# Fitting an antibody to a Chamaesiphon PIN domain

A glutamate on a short loop between helices marks this site on the target, a putative nucleic acid-binding PIN-domain protein from Chamaesiphon. All structures and binding outcomes here are computed, and none has been measured.

Target: MSIWILDTDHLSLLHRENSQLIERLSLHQQDRVVITIVTAEEQLRGRLSVISKASDPKSKTSLSLAYQNLRLTIESLQEFEQIDFDLEAESIYHQLRQQKIRIGTQDLRIASIALANQATLLTRNYRDFSQVPNLIIDDWTRADR

Starting antibody Fv: VH: EVQLEQSGAELMKPGASVKISCKATGYTSSLYNSEWIKQRPGHSLEWIGEIKPLEDEEYYNEKVKGKVTFTADASSNTAYMQLSSLTSEDSAVYYCARRRYDLVYWGQGTTLTVSS VL: DIELTQSPATLSVTPGDSVSLSCRASQSVNRLLHWYQQKSHESPRLLIKYANRLDSGIPSRFSGSGSGTDFTLSINSVETEDFGVYFCQQRESDPPTFGGGTKLDIK

The predicted pose of the binder on its target:
């Protein structure tokens, strides 16, 4: 059984029903397709930011809608197994930071989880993640395999 | 089991507006996209558009822009389609569907007749 | 919009016959083509997704094949419950579109 980690971009495209991604998922029913707790944090942070803005009395954003969207996000995250940023991932993360790899800290944490689990990271961000040594990357949103 | 119940048949005059409902029961399906499909007698199925609640986005077939408006009520798990400025060409059976990834459920259809 | 052309328009058969229904797309839809069955006075029912994968609960006498522009739905040993109209649908390009249908009639 292979482990496939959906990066934040893949999770977002899945929610928008990218047809090629949905087809690929249907072909991998025997594998583990998961997200990281870091991706869950990113999704939730986005919703919390909207709620903060909607709390301004001058805001045009509906506060009730902002909380409804938070609820929907929590529900959608439960559709996937979430892999933790454990001690092994933390150790890898610190090693990668010492190597001066210039990608964002959230992305580096995701990469560290993927390495710790010997997983393939599914992402459209090849430019950044290809800088991480030994990280296996793929993109299920492309028609060509 | 998820079941979709659409509002009953409608007989309308040209120029009026109508609102068709589609209520889901069974498992919670607040994440499911709501789609609408038109079928005129003697014609194939025509996709009207959809609501994607998680993305808070609506998509309409270009052919129905200005004719159709989608709304939804998450608390009752009900989607709505409003058709305005009705003509005889709007006479059709209208289906709702709820889709999550490759899972799809269909309503029983709502017959709309527009007659002068 | 991607046009889907189904042939034949009507196919008359005796129960027990095997049949094939054709769907041709105006441009490649890869494998993002689905098949629906609609019986008289009923809503459409999904049969086959992604050209060749049976939906849950669909009898194995149904099968699909093809990719790109040419697709086939096959029914091995037609049963009386199979009579109705069959539609193909593409979801590769927005808007999703349907073919004109093939009516499967009793001979």
């Amino acid at each position: 059984m292979s482990i496939w980690i959906l990066d934040t971009d893949h999770l977002s495209l899945l929610h928008r029903e990218n047809s090629q991604l949905i087809e690929r998922l249907s072909l991998h029913q025997q594998d583990r397709v998961v997200i990281t707790i870091v991706t869950a944090e990113e999704q939730l942070r986005g919703r919390l930011s909207v709620i903060s803005k909607a709390s301004d009395p001058k805001s045009k954003t509906s506060l009730s809608l902002a909380y409804q969207n938070l609820r929907l996000t929590i529900e959608s995250l439960q559709e996937f197994e979430q892999i933790d940023f454990d001690l092994e991932a933390e150790s890898i993360y610190h090693q990668l930071r010492q190597q001066k790899i210039r990608i964002g800290t959230q992305d580096l944490r995701i990469a560290s989880i993927a390495l710790a689990n010997q997983a393939t990271l599914l992402t459209r961000n090849y430019r950044d993640f290809s800088q991480v040594p030994n990280l296996i990357i793929d993109d299920w949103t492309r028609a060509d395999r | 089991e998820v079941q979709l119940e659409q509002s009953g048949a409608e007989l309308m005059k040209p120029g009026a507006s109508v609102k068709i409902s589609c209520k889901a029961t069974g498992y919670t399906s607040s994440l499911y996209n709501s789609e609408w499909i038109k079928q005129r007698p003697g014609h194939s199925l025509e996709w009207i558009g959809e609501i994607k609640p998680l993305e808070d986005e609506e998509y309409y077939n270009e052919k129905v822009k200005g004719k159709v408006t989608f709304t939804a009520d998450a608390s009752s798990n009900t989607a709505y389609m409003q058709l305005s400025s009705l003509t005889s060409e709007d006479s059709a059976v209208y289906y709702c569907a709820r889709r999550r990834y490759d899972l799809v459920y269909w309503g029983q259809g709502t017959t709309l007749t527009v007659s002068s | 919009d991607i046009e889907l052309t189904q042939s034949p328009a009507t196919l008359s058969v005796t129960p027990g016959d095997s049949v094939s229904l054709s769907c041709r797309a105006s441009q490649s839809v890869n494998r993002l083509l689905h098949w629906y069955q609609q019986k008289s006075h009923e809503s459409p029912r999904l049969l086959i997704k992604y050209a060749n994968r049976l939906d849950s609960g669909i009898p194995s006498r149904f099968s699909g094949s093809g990719s790109g522009t040419d697709f086939t739905l096959s029914i091995n040993s037609v049963e009386t419950e199979d009579f109705g109209v069959y539609f193909c649908q593409q979801r590769e390009s927005d808007p999703p579109t349907f073919g004109g249908g093939t009516k499967l009639d009793i001979k």

Binder residues are labelled VH or VL and numbered sequentially along each chain. Each variant is built on and compared with the incumbent, the best design so far.

## 1. VH E50D, P53G, L54I and Y101L

VH E50 lies near the like-charged target E17, and VH P53 grazes target N69 and L72. VH L54 packs against target H15, L72 and S76, its backbone hydrogen-bonding to R47. VH Y101 rests on target L14. What do these substitutions do to predicted affinity?

Result: It falls sharply. No reliable pose emerges, and the blame cannot be divided among them.

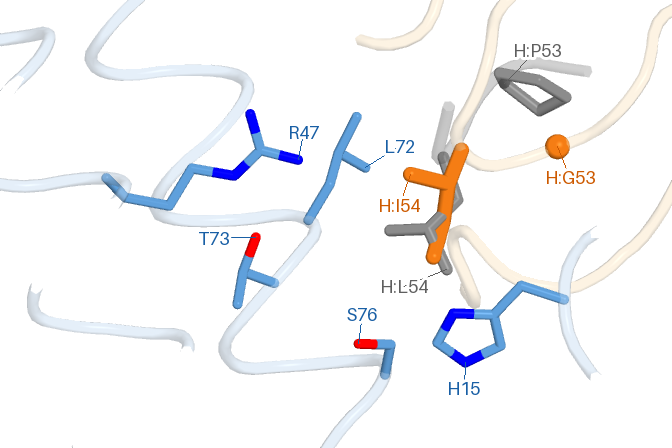
VH L54I and P53G near target H15, R47, L72 and S76, with old side chains gray, new ones orange and target residues blue. Only one of the repeated predictions is pictured each time, with dashes for its possible hydrogen bonds; some don't hold up in repeat predictions, and the text doesn't count them.

## 2. VL R91S

VL R91, in CDR-L3, only brushes target S19. Is serine good or bad for predicted binding?

Result: Very bad. The serine's backbone hydrogen-bonds to target S19, so the contacts leave the loss unexplained.

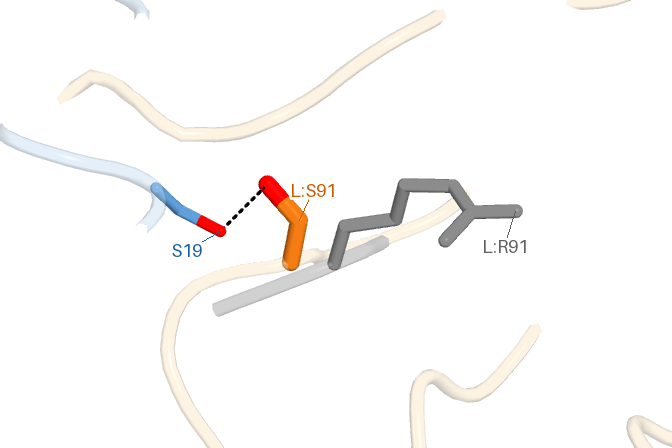
VL R91S beside target S19.

## 3. VH K52W

VH K52, in CDR-H2, lightly touches target R16 and E17. How does tryptophan affect modelled binding?

Result: Very negatively, with no dependable pose. Its large double ring may not fit here.

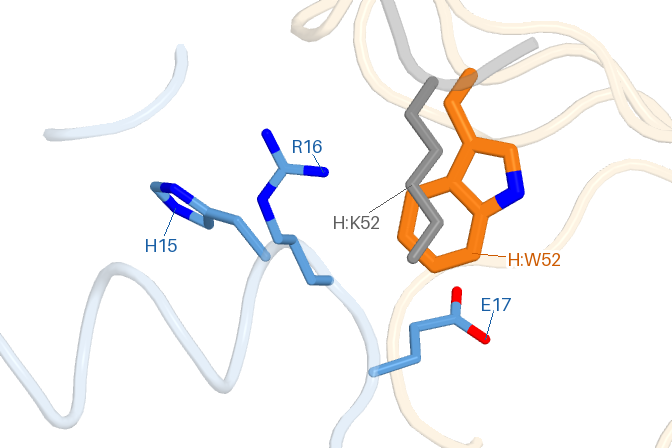
VH K52W near target H15, R16 and E17.

## 4. VL L32K

VL L32, in CDR-L1, packs against target S19. Is predicted binding diminished with lysine?

Result: Yes, diminished. Lysine still meets target S19 and VL R53 gains target L27, but packing on target H15, E23 and S76 is lost. A long, charged side chain may unsettle the fit.

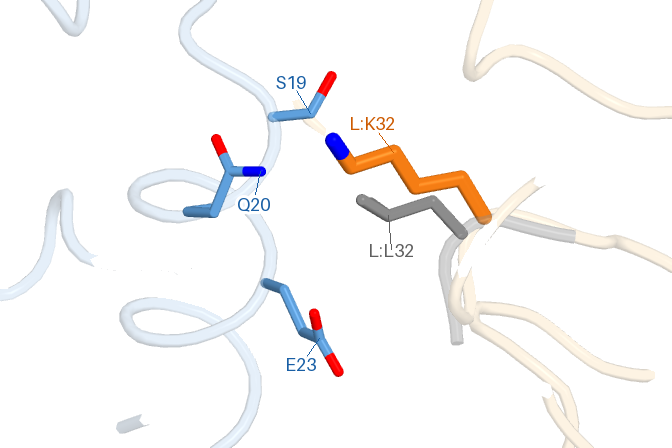
VL L32K near target S19, Q20 and E23.

## 5. VH L54G and R99N

VH L54 lies against target H15, L72 and S76, and VH R99 forms a salt bridge with target E17. Is this pair bad news for predicted binding?

Result: No, it is neutral news. Glycine skims target L65, Q68, N69 and L72, asparagine finds no steady partner, and VH E57 loses its bridge to target R16. VL R53 gains target L27, but the contacts hardly explain the tie.

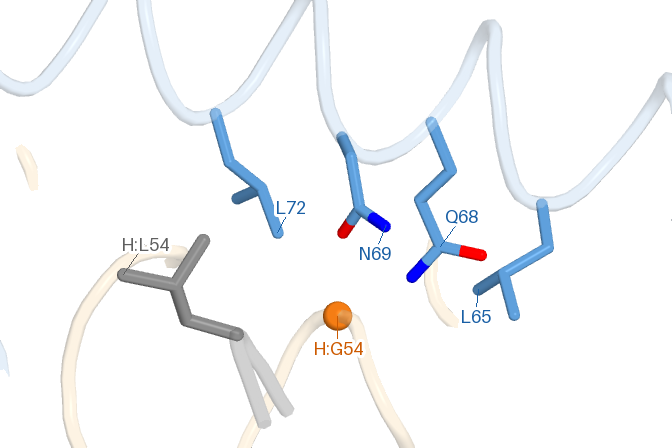
VH L54G near target L65, Q68, N69 and L72, with the old binder laid onto the new pose.

## 6. VL Y50R

VL Y50, in CDR-L2, covers target I22, E23 and S26. Is arginine predicted to be better, worse or a tie?

Result: A tie. Arginine keeps only target I22, while VH Y101 gains target E17. Its long stem may replace enough of the ring's packing.

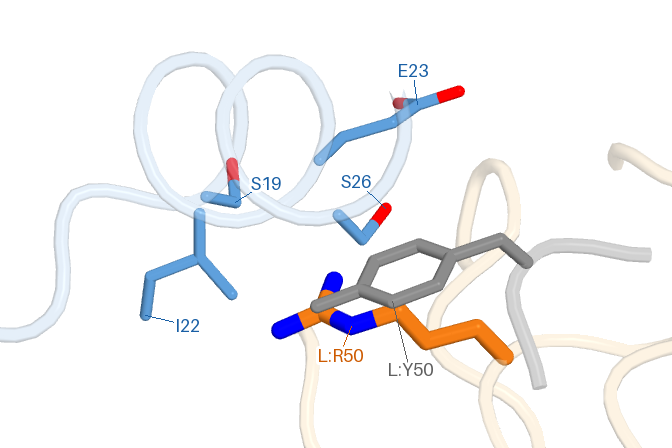
VL Y50R near target I22, E23 and S26.

## 7. VH Y101G

VH Y101, in CDR-H3, packs against target L14. What does glycine do to predicted affinity?

Result: It drops steeply, and no trustworthy pose remains. Removing the ring probably uncovers a nonpolar patch and loosens the loop.

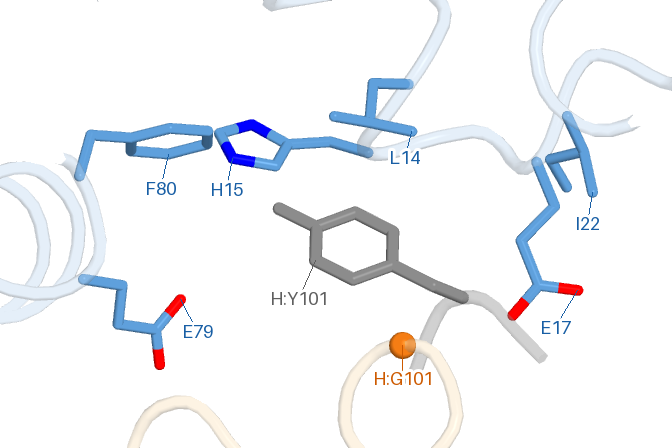
VH Y101G near target L14, I22, E79 and F80.

## 8. VL L32A

VL L32 sits against target S19. Is alanine good or bad for predicted binding?

Result: Good, and this variant becomes the incumbent. Alanine scarcely touches target S19, while VH D56 gains a hydrogen bond to target N69. Given lysine's result, less bulk here may let the whole Fv settle better.

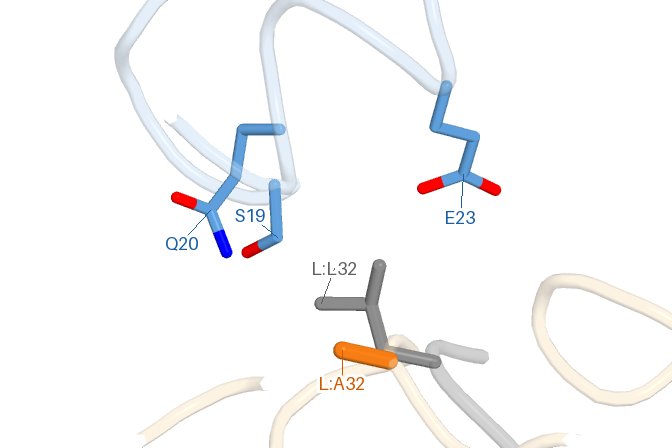
VL L32A near target S19, Q20 and E23.

## 9. VL E92L

VL E92, in CDR-L3, hydrogen-bonds to target S19. How does leucine affect modelled binding?

Result: Negatively. Leucine merely brushes target S19 and Q20. Despite new contacts from VH Y101 and VL R91, VH K52 loses a salt bridge to target E17. This polar patch probably prefers a hydrogen-bonding side chain.

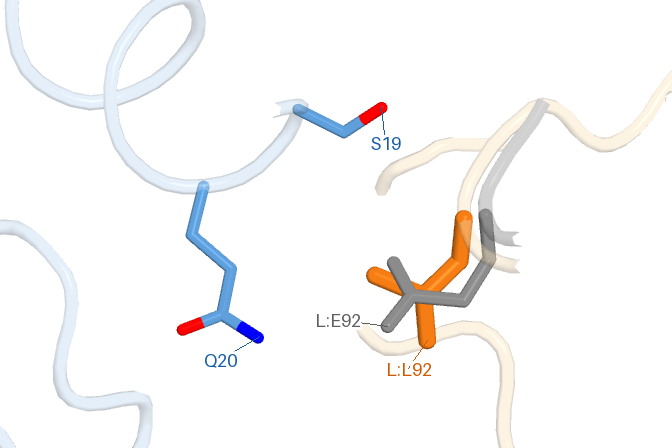
VL E92L beside target S19 and Q20.

## 10. VH Y101H

VH Y101 now packs against target L14 and I22 and hydrogen-bonds to E79. Is predicted binding diminished with histidine?

Result: Yes. Histidine keeps only target L14, and VH D56 loses its bond to target N69. The smaller, more polar ring probably fills this spot less well.

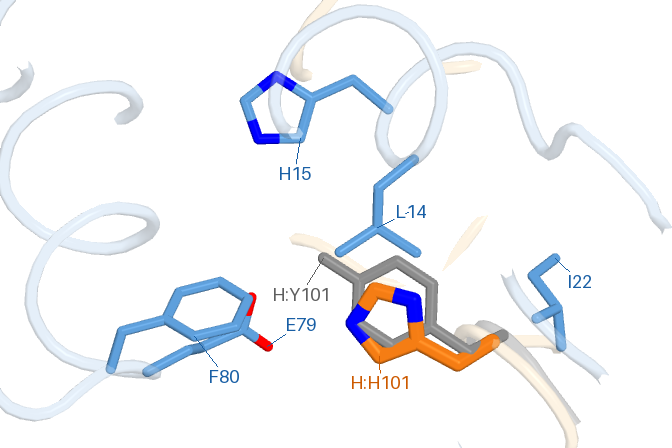
VH Y101H near target L14, I22 and E79.

## 11. VL Y50R

With VL L32A in place, VL Y50 packs against target I22 and E23. Is arginine bad news for predicted binding here?

Result: No, it makes little difference. Arginine keeps that packing and adds a salt bridge to target E23. VH Y101 gains target E17 but loses its bond to E79, so the changes may cancel.

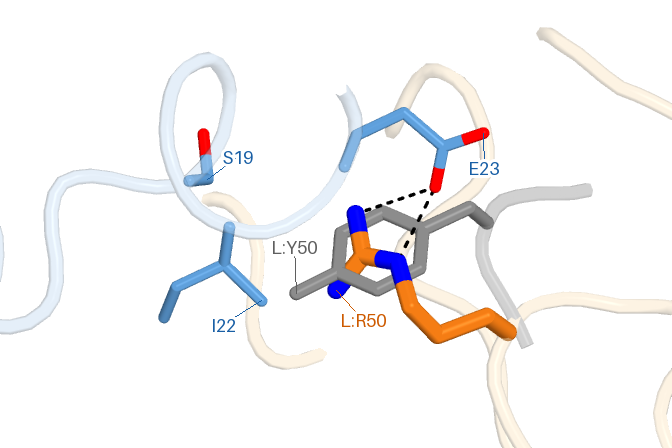
VL Y50R near target S19, I22 and E23.

## 12. VL R31P

VL R31, in CDR-L1, packs against target E23 and forms a salt bridge with it. Is proline predicted to be better, worse or a tie?

Result: A tie. Proline lies against target S19, Q20 and E23, perhaps making up for the missing bridge and the lost bond from VH D56 to target N69.

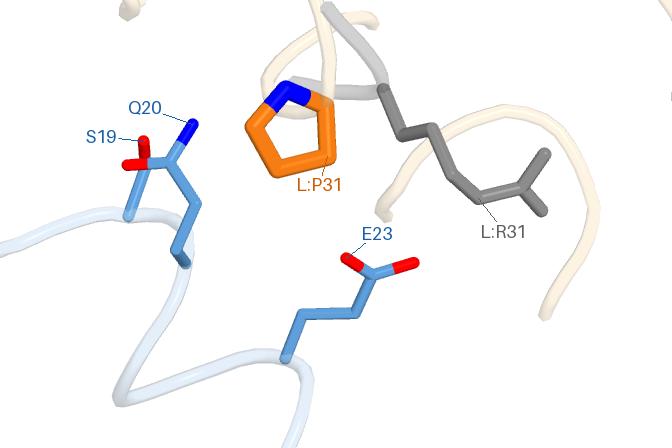
VL R31P near target S19, Q20 and E23.

## 13. VH K52F and VL N30Y

VH K52 forms a salt bridge with target E17, and VL N30 grazes target Q20. What do these substitutions do to predicted affinity?

Result: It increases, and both carry forward. Phenylalanine packs against target R16 and tyrosine against target A143. VH N33 gains contacts with target H15 and E17, though hydrogen bonds from VH D56 and VL E92 are lost. Phenylalanine may suit arginine's flat face without tryptophan's bulk, but neither substitution is tested alone.

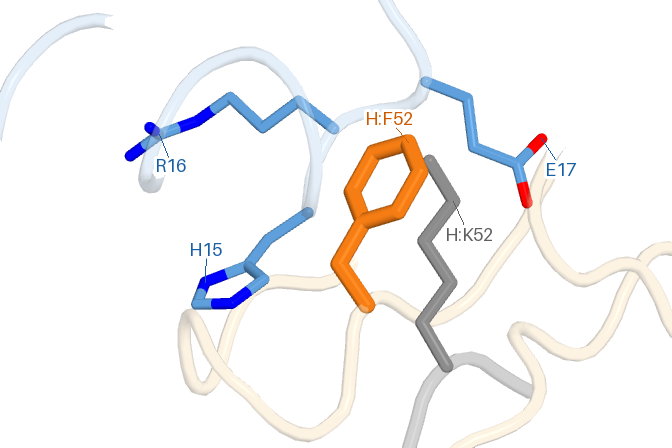
VH K52F near target H15, R16 and E17.

## 14. VH N33D, P53L, Y101L and VL E92N

VH N33 hydrogen-bonds to target E17 and the H15 backbone, and VH P53 skims target R47, N69 and L72. VH Y101 contacts target L14 and E79, while VL E92 now bonds to target Q20. Is this set good or bad for predicted binding?

Result: Very bad. VH D33 loses those bonds, and VH L53 just grazes target L72. VH L101 keeps target L14 but trades E79 for a backbone bond to E17. VL N92 retains target Q20. Repulsion between the aspartate and target E17 may contribute, though no single cause is isolated.

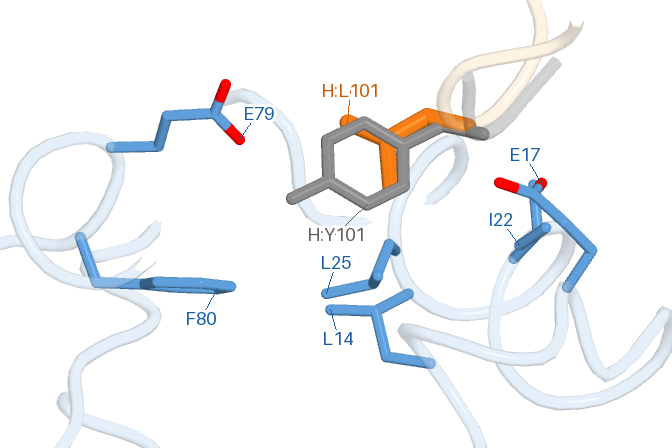
VH Y101L near target L14, E17, I22 and E79.

## 15. VL R53Q

VL R53, in CDR-L2, hydrogen-bonds to target S26. How does glutamine affect modelled binding?

Result: Hardly at all, and the incumbent stays. Glutamine keeps the bond, suggesting that the charge is dispensable. Elsewhere, VH F52 and Y101 gain contacts while VH N33 and E55 lose some.

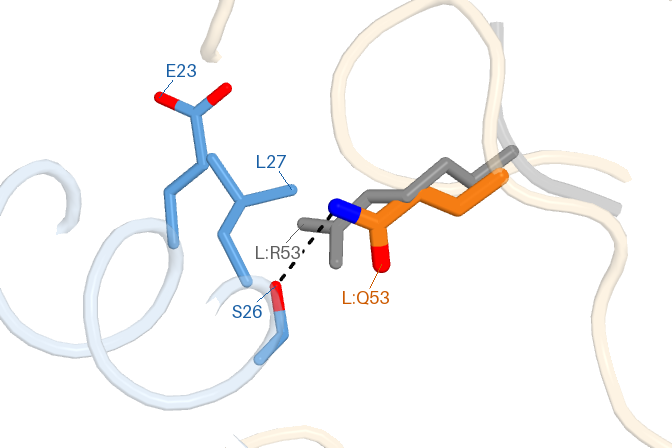
VL R53Q near target E23, S26 and L27.

## 16. VH S30G, Y59D, D102L and VL R53Q

VH S30 brushes target L72 and E75, VH Y59 brushes target R16, and VH D102 brushes target I22 and S26. VL R53 bonds to target S26. Is predicted binding diminished in this variant?

Result: No, it is enhanced, and all four carry forward. VH L102 packs against target I22 and S26, VH G30 and D59 stay marginal, and VL Q53 keeps its bond. VH D56 gains a salt bridge to target R47 and a bond to N69, while VH E55 loses target R16. Leucine plausibly suits the nonpolar isoleucine better than aspartate does, but the credit belongs to the group.

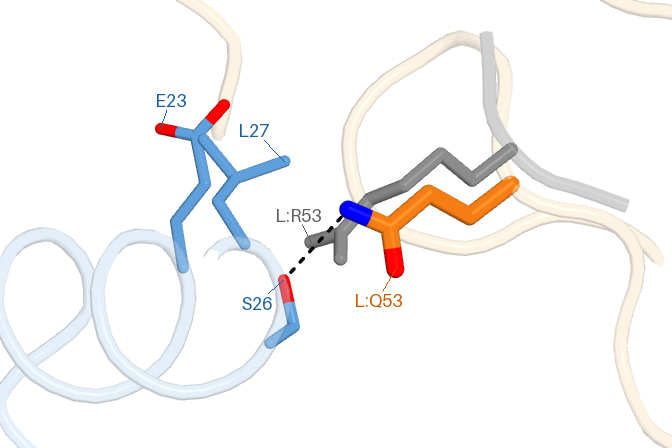
VL R53Q near target E23, S26 and L27.

## What this target wants

The best design is variant 16, predicted to bind far better than the start. It carries VH S30G, K52F, Y59D and D102L, with VL N30Y, L32A and R53Q.

Final Fv: VH: EVQLEQSGAELMKPGASVKISCKATGYTSGLYNSEWIKQRPGHSLEWIGEIFPLEDEEDYNEKVKGKVTFTADASSNTAYMQLSSLTSEDSAVYYCARRRYLLVYWGQGTTLTVSS VL: DIELTQSPATLSVTPGDSVSLSCRASQSVYRALHWYQQKSHESPRLLIKYANQLDSGIPSRFSGSGSGTDFTLSINSVETEDFGVYFCQQRESDPPTFGGGTKLDIK

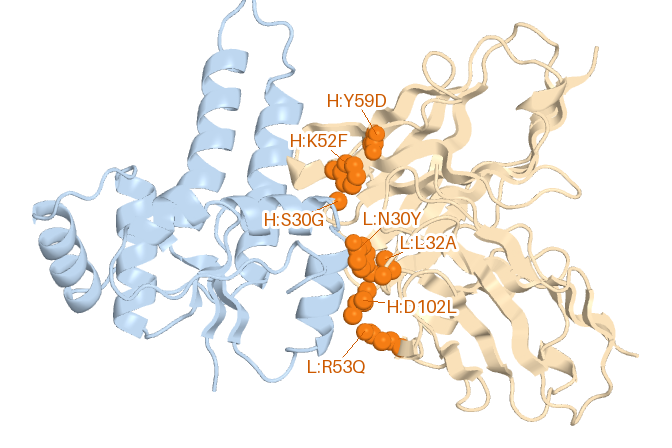
The final complex, with the target pale blue, the binder pale orange and side chains that differ from the start as orange spheres.

The predictions favor nonpolar cover along the target's helices: VH Y101 on target L14, VH L102 and VL Y50 on target I22, and VH L31 and L54 on target L72 and S76. Tyrosine at VH 101 has the clearest support. The favored design also places aromatic rings at VH 52 and VL 30, against target R16 and A143.

Complementary charges surround this packing. VH D56 and E57 meet target R47 and R16, while VH R99, VH R100 and VL R31 meet target E17, E79 and E23. Not every contact looks essential, since replacing VL R31, VL Y50, or VH L54 and R99 together gives a predicted tie.

The models also favor a small side chain at VL 32, arginine over serine at VL 91, and hydrogen-bonding side chains at VH 33 and VL 92. They argue against shrinking VH Y101, and against tryptophan at VH 52, lysine at VL 32 and leucine at VL 92.